# Fitting a helical minibinder to a DUF7668 domain

How can a binder cover hydrophobic side chains while accommodating the acidic and polar groups around them? That is the problem posed by this site on a DUF7668 domain-containing protein from Pseudomonadota, where valine, leucine and proline lie among carboxylates and glutamines.

Target sequence: MESVPVVKDEHRQQPVPSEWRETFRSIVEAFRFGDLRLSAGVEQVAPIDASLAENIAGNLKAYGGRLASLPEEAWDTSVCQWQGEYWEVLVDLFTEQEGAVDLVLSACVKEDGARYAFEVLLVYVP

Starting minibinder, 89 residues: SDVEFARKLIERYERMVNDPDIDPDDLKRLFKLAEIFMGGLLRDSPPTPEVRELKRRHEEANRKYKEKRAEHRERKRREREGGEGGRRR

Predicted starting complex, target first:
Amino acid sequence: MESVPVVKDEHRQQPVPSEWRETFRSIVEAFRFGDLRLSAGVEQVAPIDASLAENIAGNLKAYGGRLASLPEEAWDTSVCQWQGEYWEVLVDLFTEQEGAVDLVLSACVKEDGARYAFEVLLVYVP
Amino acid sequence: SDVEFARKLIERYERMVNDPDIDPDDLKRLFKLAEIFMGGLLRDSPPTPEVRELKRRHEEANRKYKEKRAEHRERKRREREGGEGGRRR
């Protein structure tokens, strides 16, 4: 099977499931066009409050460069892990100037009926 | 147990962050594994002496990780600007 499944294993880290990847791409595209609040709406994703958006803006500005659209190679080093009621997800980000960089998007994903609910927790440099 | 798993994970992370020849992508994956697992451990476990020591070791390893990533980024910047290859000058 070529697709990466959603797995609930509290003790084993997994690749980001294939079915979540378009949502993360959409989040990054919203950020690239300046919508750090996700105010225009990204399907299945909670808006980001003003305080968190300001923090994200500061971290991006301090790092420098412009976010690139997430390439397929982002999934080689991005990970998720089930925490009992939700997944924690860390997605590696890219800039147009440098390619692979140290910026990380941290998110929480929960089941929501037959679908998933996504929440951005942080964008930061480790 | 979760604590035993965390101990082995932090030991591996410490070895890799101190390894001058480590593949940067392998280190990034291990960093993320440690971030998620230690986050959960600290949330779900009582703050026993061992858990507190694992937290301290994780924070120290993260500090070294940040230094190593900053050095890597600076090296790539120099290579873009004409670096060790010398051919761009």

Every structure and every effect on binding described here is computed, not measured. All mutations are in the binder, and each mutant is built from and compared with the best design so far.

## R43P

Problem: Arg43, in binder helix 2, hydrogen-bonds to target Gln83 and Tyr86. What does proline do here?

Solution: The modelled interaction gets much weaker, and the binder cannot be placed reliably. Proline lacks a backbone NH and probably disrupts the helix.

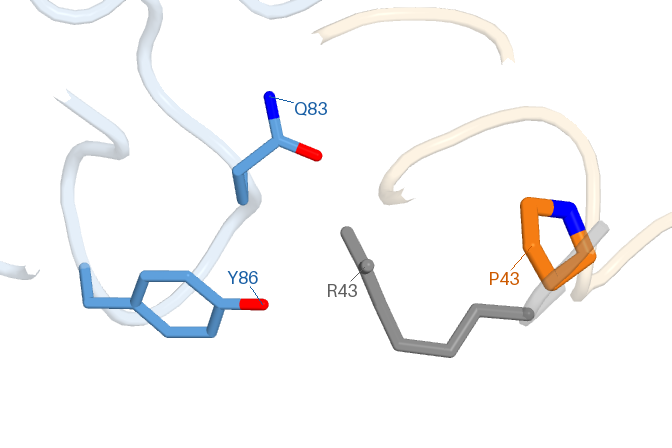
R43P is overlaid on the earlier pose, with the old side chain gray, the new one orange, and target Gln83 and Tyr86 blue. Throughout, dashed lines are the polar contacts of just the one model drawn; some don't hold up in repeat predictions, and the text doesn't count them.

## E35L

Problem: Glu35, in helix 2, only grazes target Leu90 and Tyr124. How does leucine compare?

Solution: The modelled interaction becomes much stronger, and E35L is carried forward. Leu35 rests against target Pro126, while binder Lys66 loses its packing there. Removing a carboxylate from this largely nonpolar patch probably helps.

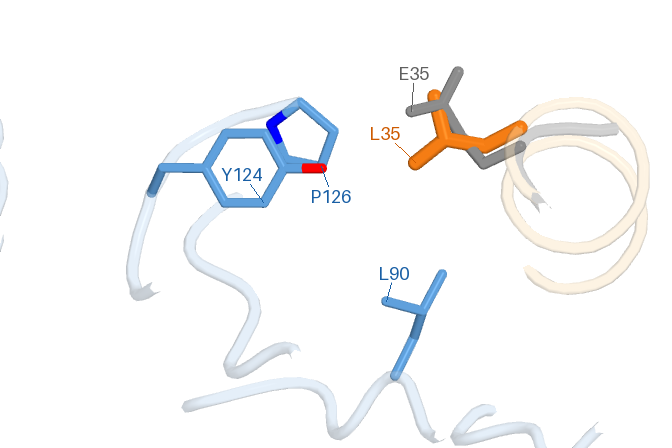
E35L is shown with target Leu90, Tyr124 and Pro126.

## K28L

Problem: Lys28, in helix 2, touches target Thr77, forms a salt bridge with Asp92 and hydrogen-bonds to the Val101 backbone. What happens with leucine?

Solution: The result is a much weaker modelled interaction, with no dependable binding geometry. The likely reason is that leucine can form neither polar link.

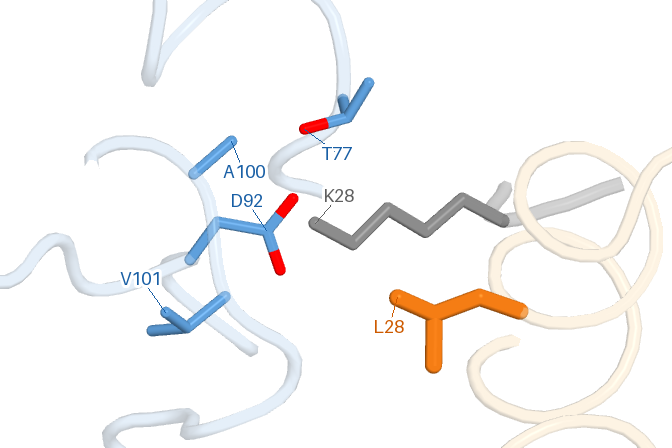
K28L is shown with target Thr77, Asp92 and Val101.

## K32H

Problem: Lys32, in helix 2, lies against target Val79 and Leu90, pairs with Asp92 and hydrogen-bonds to the Thr77 backbone. How does histidine fare?

Solution: The modelled interaction weakens sharply. His32 keeps the packing and hydrogen-bonds to Asp92, but loses the salt bridge and the Thr77 bond. A rigid polar ring may fit poorly where lysine lays a flexible hydrocarbon stem.

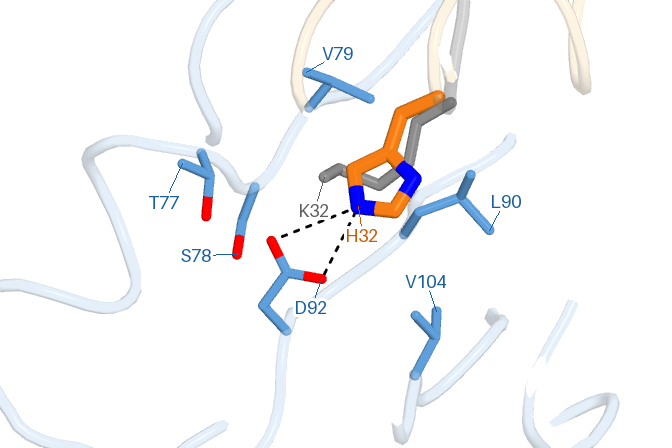
K32H is shown with target Thr77, Val79, Leu90 and Asp92.

## R43V

Problem: In the best design so far, Arg43 only brushes target Tyr86. What does valine change?

Solution: The modelled interaction stays about the same, and arginine is retained. Val43 has no lasting target contact, suggesting that this side chain contributes little.

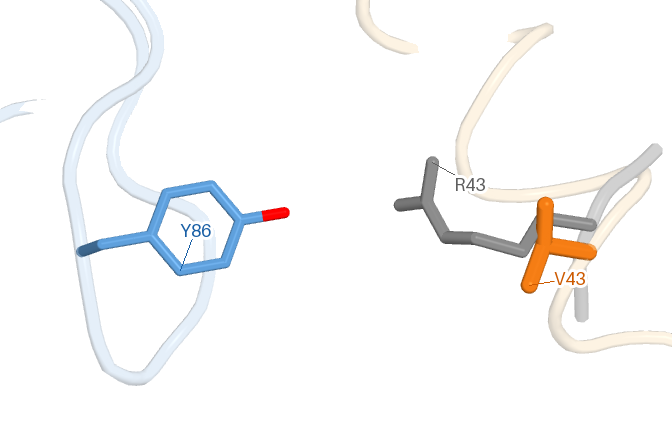
R43V is shown with target Tyr86.

## K28Y

Problem: Lys28 links target Asp92 and the Val101 backbone. What if it becomes tyrosine?

Solution: This mutant weakens the modelled interaction. Tyr28 touches target Thr77 and hydrogen-bonds to Asp92, but a neutral hydroxyl apparently cannot replace both the salt bridge and the backbone bond.

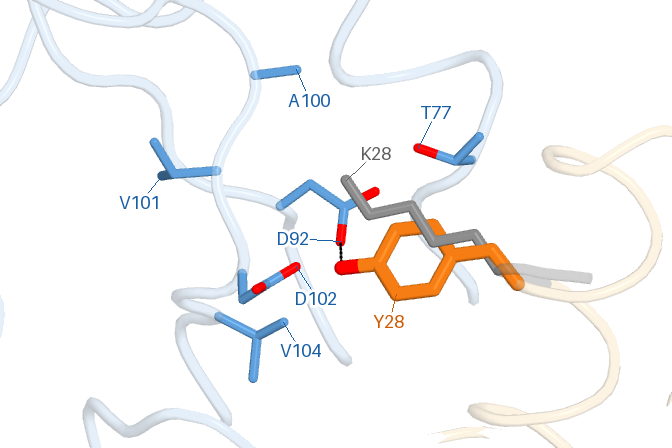
K28Y is shown with target Thr77, Asp92 and Val101.

## L35H

Problem: Leu35 sits against target Pro126. What follows from putting histidine there?

Solution: Little changes in the strength of the modelled interaction, so leucine stays. His35 keeps the Pro126 contact and hydrogen-bonds to target Tyr124, while binder Asp2 and Phe37 gain contacts with target His11. Either largely uncharged side chain seems acceptable.

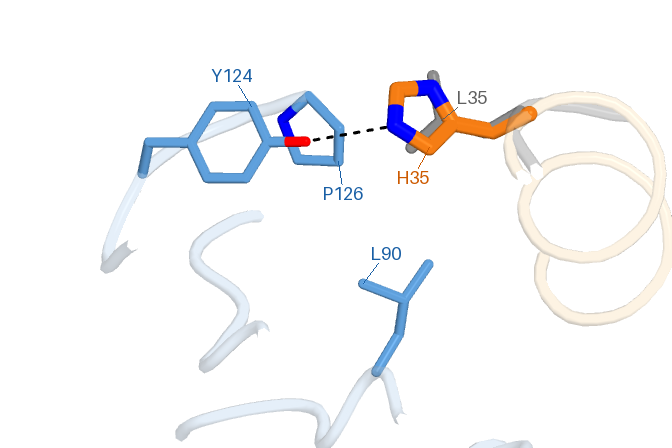
L35H is shown with target Leu90, Tyr124 and Pro126.

## D25L+K32S

Problem: In helix 2, Asp25 touches target Thr77, while Lys32 engages target Thr77, Val79, Leu90 and Asp92. What do leucine and serine do together?

Solution: The modelled interaction gets far weaker, and the binder's placement becomes uncertain. Serine may be too small to cover Val79 and Leu90, though either mutation could be responsible.

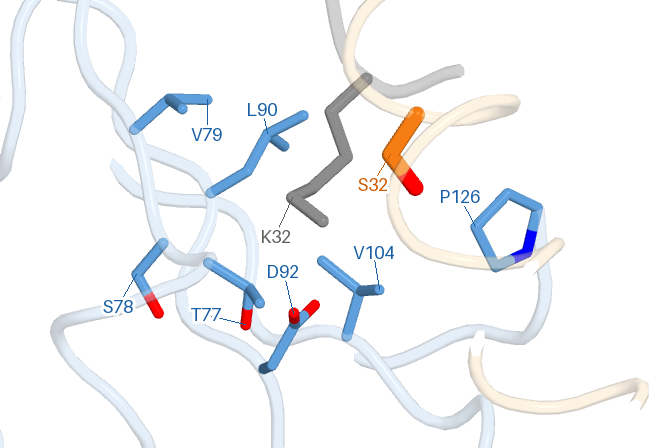
K32S is shown with target Thr77, Val79, Leu90 and Asp92.

## L33Y+D44K

Problem: In helix 2, Leu33 leans on target Gln13, and Asp44 has no consistent partner. How do tyrosine and lysine fare?

Solution: Together they strengthen the modelled interaction, and both are kept. Tyr33 contacts target Gln13 and Val79, and its backbone hydrogen-bonds to Gln13. Lys44 just reaches target Glu10, and binder Asp2 and Phe37 pick up target His11. Broader packing and better charge matching may both contribute, but their effects cannot be separated.

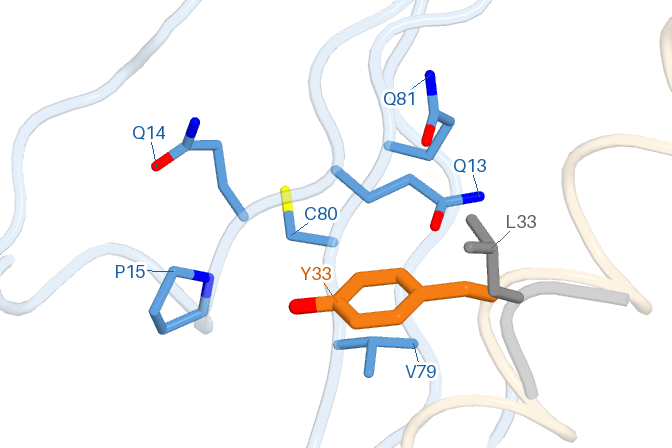
L33Y is shown with target Gln13, Gln14 and Val79.

## P24Y

Problem: Pro24, early in helix 2, makes no persistent target contact. What does tyrosine do?

Solution: The modelled interaction gets stronger, and P24Y joins the best design so far. Tyr24 only skims target Asp102, so its contacts do not explain the gain. The binder may settle differently: its Phe5 now meets target Gln13, and its Arg69 trades a salt bridge with Asp102 for a hydrogen bond to the target's Pro126 backbone.

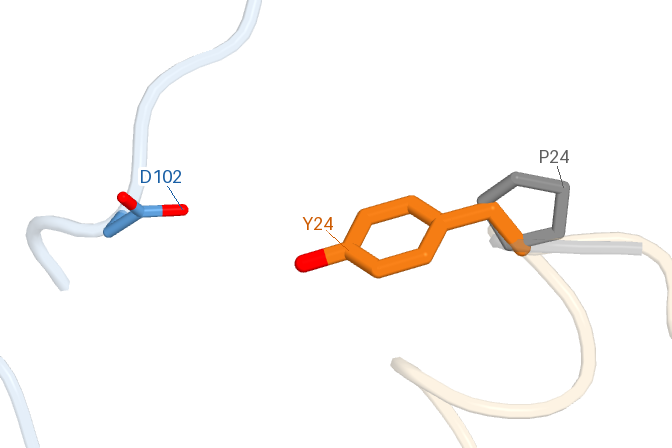
P24Y is shown with target Asp102.

## F37S

Problem: Phe37, in helix 2, rests on target His11. How does serine compare?

Solution: The modelled interaction holds about level, and phenylalanine remains. Ser37 hydrogen-bonds to target Gln13 and Gln81, and binder Leu35 gains contact with target Leu90, perhaps offsetting the lost ring.

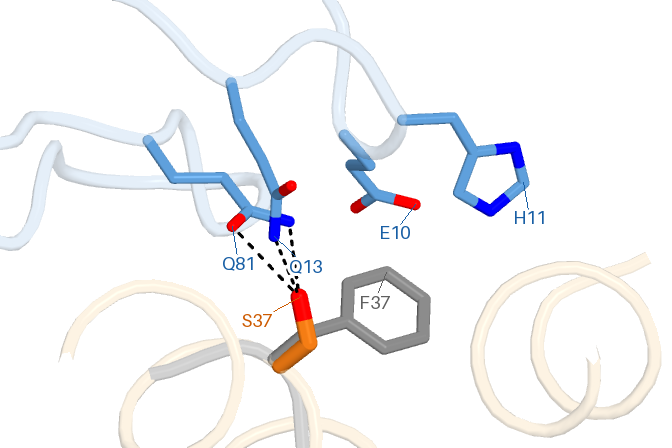
F37S is shown with target His11, Gln13 and Gln81.

## K28V

Problem: Lys28 still bonds to target Asp92 and the Val101 backbone. What is the effect of valine?

Solution: A weaker modelled interaction results. Val28 touches only target Thr77. Binder Tyr33 gains contacts, but these apparently do not make up for lysine's lost polar links.

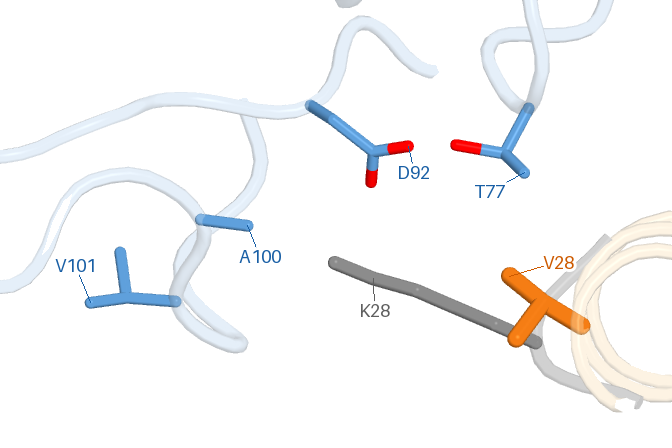
K28V is shown with target Thr77, Asp92 and Val101.

## K76M

Problem: Lys76, in helix 3, hydrogen-bonds to the backbone of target Glu98 and Ala100. What happens with methionine?

Solution: The modelled interaction is essentially unchanged, and lysine stays. Met76 makes no stable contact, so the lost bonds were probably worth little, perhaps because water competes for them.

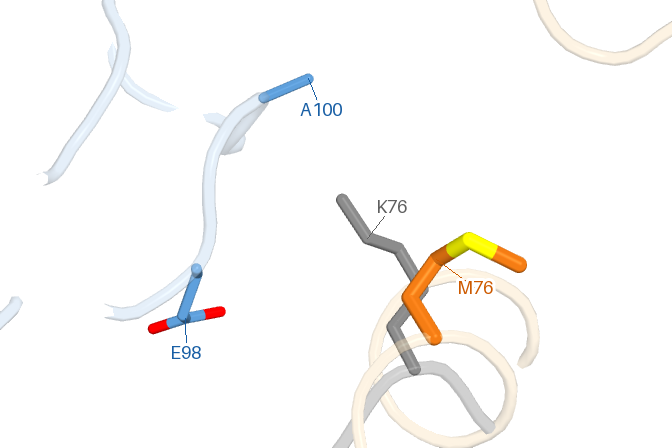
K76M is shown with target Glu98 and Ala100.

## K32R

Problem: Lys32 covers target Val79 and Leu90 while bonding to Thr77 and Asp92. How does arginine, also positive, compare?

Solution: The modelled interaction becomes far weaker. Arg32 keeps the same partners, so its contacts alone do not explain the drop. Binder Tyr33 loses target Gln14 and binder Phe5 loses target Gln13, hinting that the bulkier tip shifts the interface.

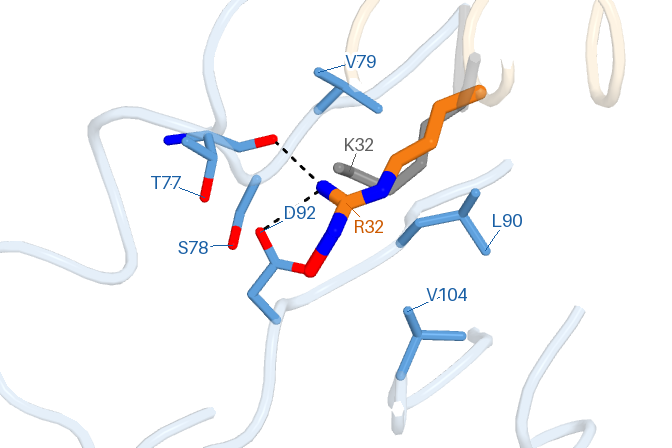
K32R is shown with target Thr77, Val79, Leu90 and Asp92.

## R73K

Problem: Arg73, in helix 3, lies against and hydrogen-bonds to target Tyr63, and pairs with target Glu98. What does lysine change?

Solution: The modelled interaction is about as strong as before, so arginine remains. Lys73 keeps a bond to Tyr63 and pairs with target Asp102 instead, suggesting that either acidic partner serves.

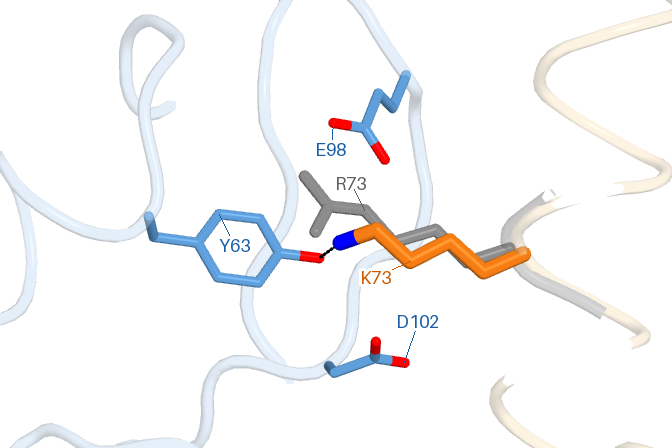
R73K is shown with target Tyr63, Glu98 and Asp102.

## L35H in the updated binder

Problem: Leu35 still touches target Pro126. How does histidine fare now that L33Y+D44K and P24Y are present?

Solution: The modelled interaction hardly moves, and leucine is retained. His35 hydrogen-bonds to target Tyr124 but gives up the Pro126 packing, apparently an even trade.

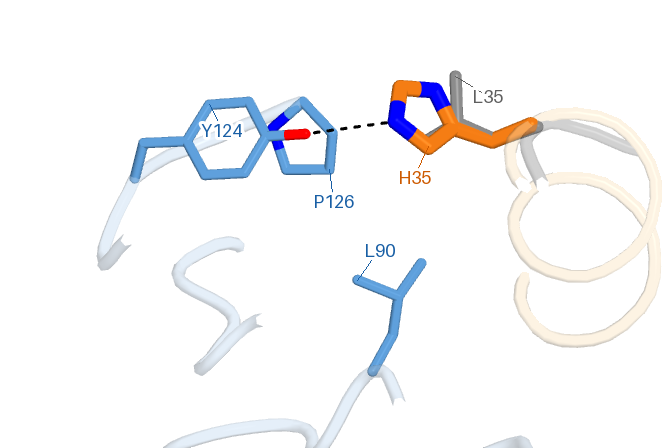
L35H is shown with target Leu90, Tyr124 and Pro126.

## K32L

Problem: Lys32 combines packing against target Val79 and Leu90 with bonds to Thr77 and Asp92. What if it becomes leucine?

Solution: The modelled interaction remains about equal, and lysine stays. Leu32 loses both polar links but still covers Val79 and Leu90, and binder Leu35 and Ile36 add packing on that patch. Given the histidine and arginine results, aliphatic fit seems to matter more here than charge.

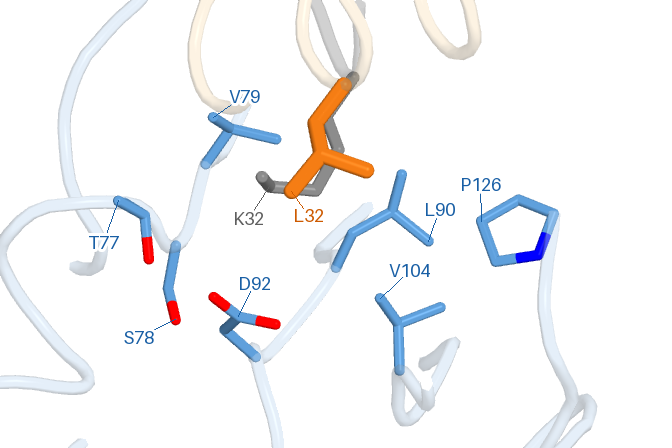
K32L is shown with target Val79, Leu90 and Asp92.

## F5S+A34Q

Problem: Phe5, in helix 1, lies against target His11 and Gln13, while Ala34, in helix 2, scarcely reaches Gln13. What do serine and glutamine do?

Solution: The pair makes the modelled interaction weaker. Ser5 only grazes His11, Gln34 finds no steady partner, and binder Asp2 and Tyr33 lose hydrogen bonds to this target loop. Losing the ring may loosen the loop contact, but neither mutation is tested alone.

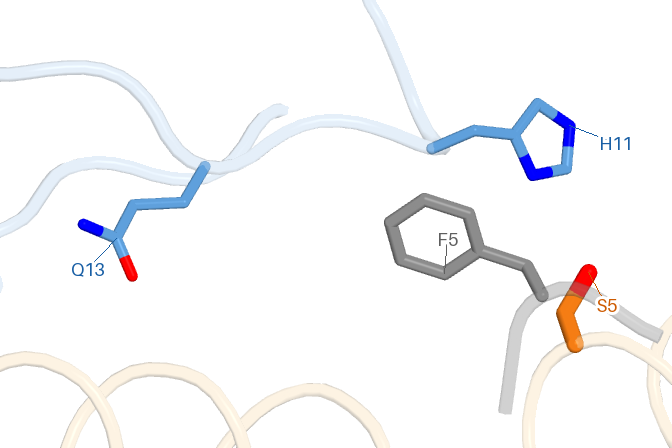
F5S is shown with target His11 and Gln13.

## K66L+R80T

Problem: In helix 3, Lys66 brushes target Pro126, and Arg80 rests against target Glu98. How do leucine and threonine fare?

Solution: The modelled interaction weakens. Leu66 remains marginal, and Thr80 loses Glu98. Removing two positive charges near an acidic surface is a plausible cause, though each mutation's share is unknown.

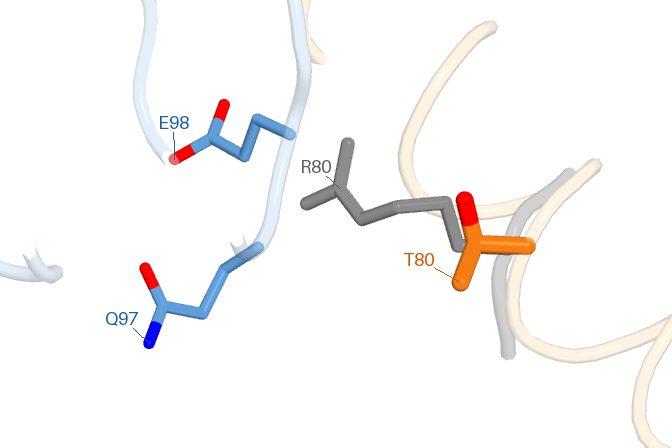
R80T is shown with target Gln97 and Glu98.

## What this target wants from a binder

The best design overall carries P24Y+L33Y+E35L+D44K, and its modelled interaction is much stronger than that of the start.

Final sequence: SDVEFARKLIERYERMVNDPDIDYDDLKRLFKYALIFMGGLLRKSPPTPEVRELKRRHEEANRKYKEKRAEHRERKRREREGGEGGRRR

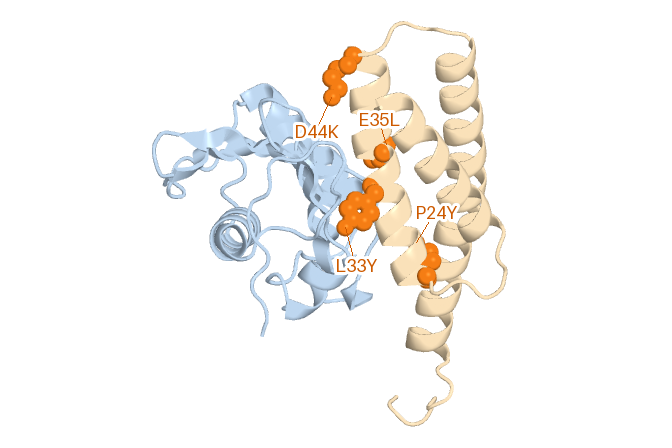
The final complex is shown with the target pale blue, the binder pale orange, and side chains that differ from the start as orange spheres.

The predictions favor an interface centred on binder helix 2. Position 28 does best with lysine, which reaches target Asp92 and the Val101 backbone. Position 32 calls for an aliphatic stretch over target Val79 and Leu90, supplied by lysine or leucine. Position 35, near target Tyr124 and Pro126, prefers leucine or histidine to glutamate.

Around this core, the predictions favor binder Tyr24 and the combination of Tyr33 with Lys44, which in the final model forms a salt bridge with target Glu10. They also favor keeping binder Phe5 with Ala34, and Lys66 with Arg80, though that evidence comes only from paired mutations. Binder positions 37, 43, 73 and 76 tolerate serine, valine, lysine and methionine, respectively.

The changes predicted to be worth avoiding are proline at 43, glutamate at 35, uncharged replacements at 28, histidine or arginine at 32, and D25L+K32S.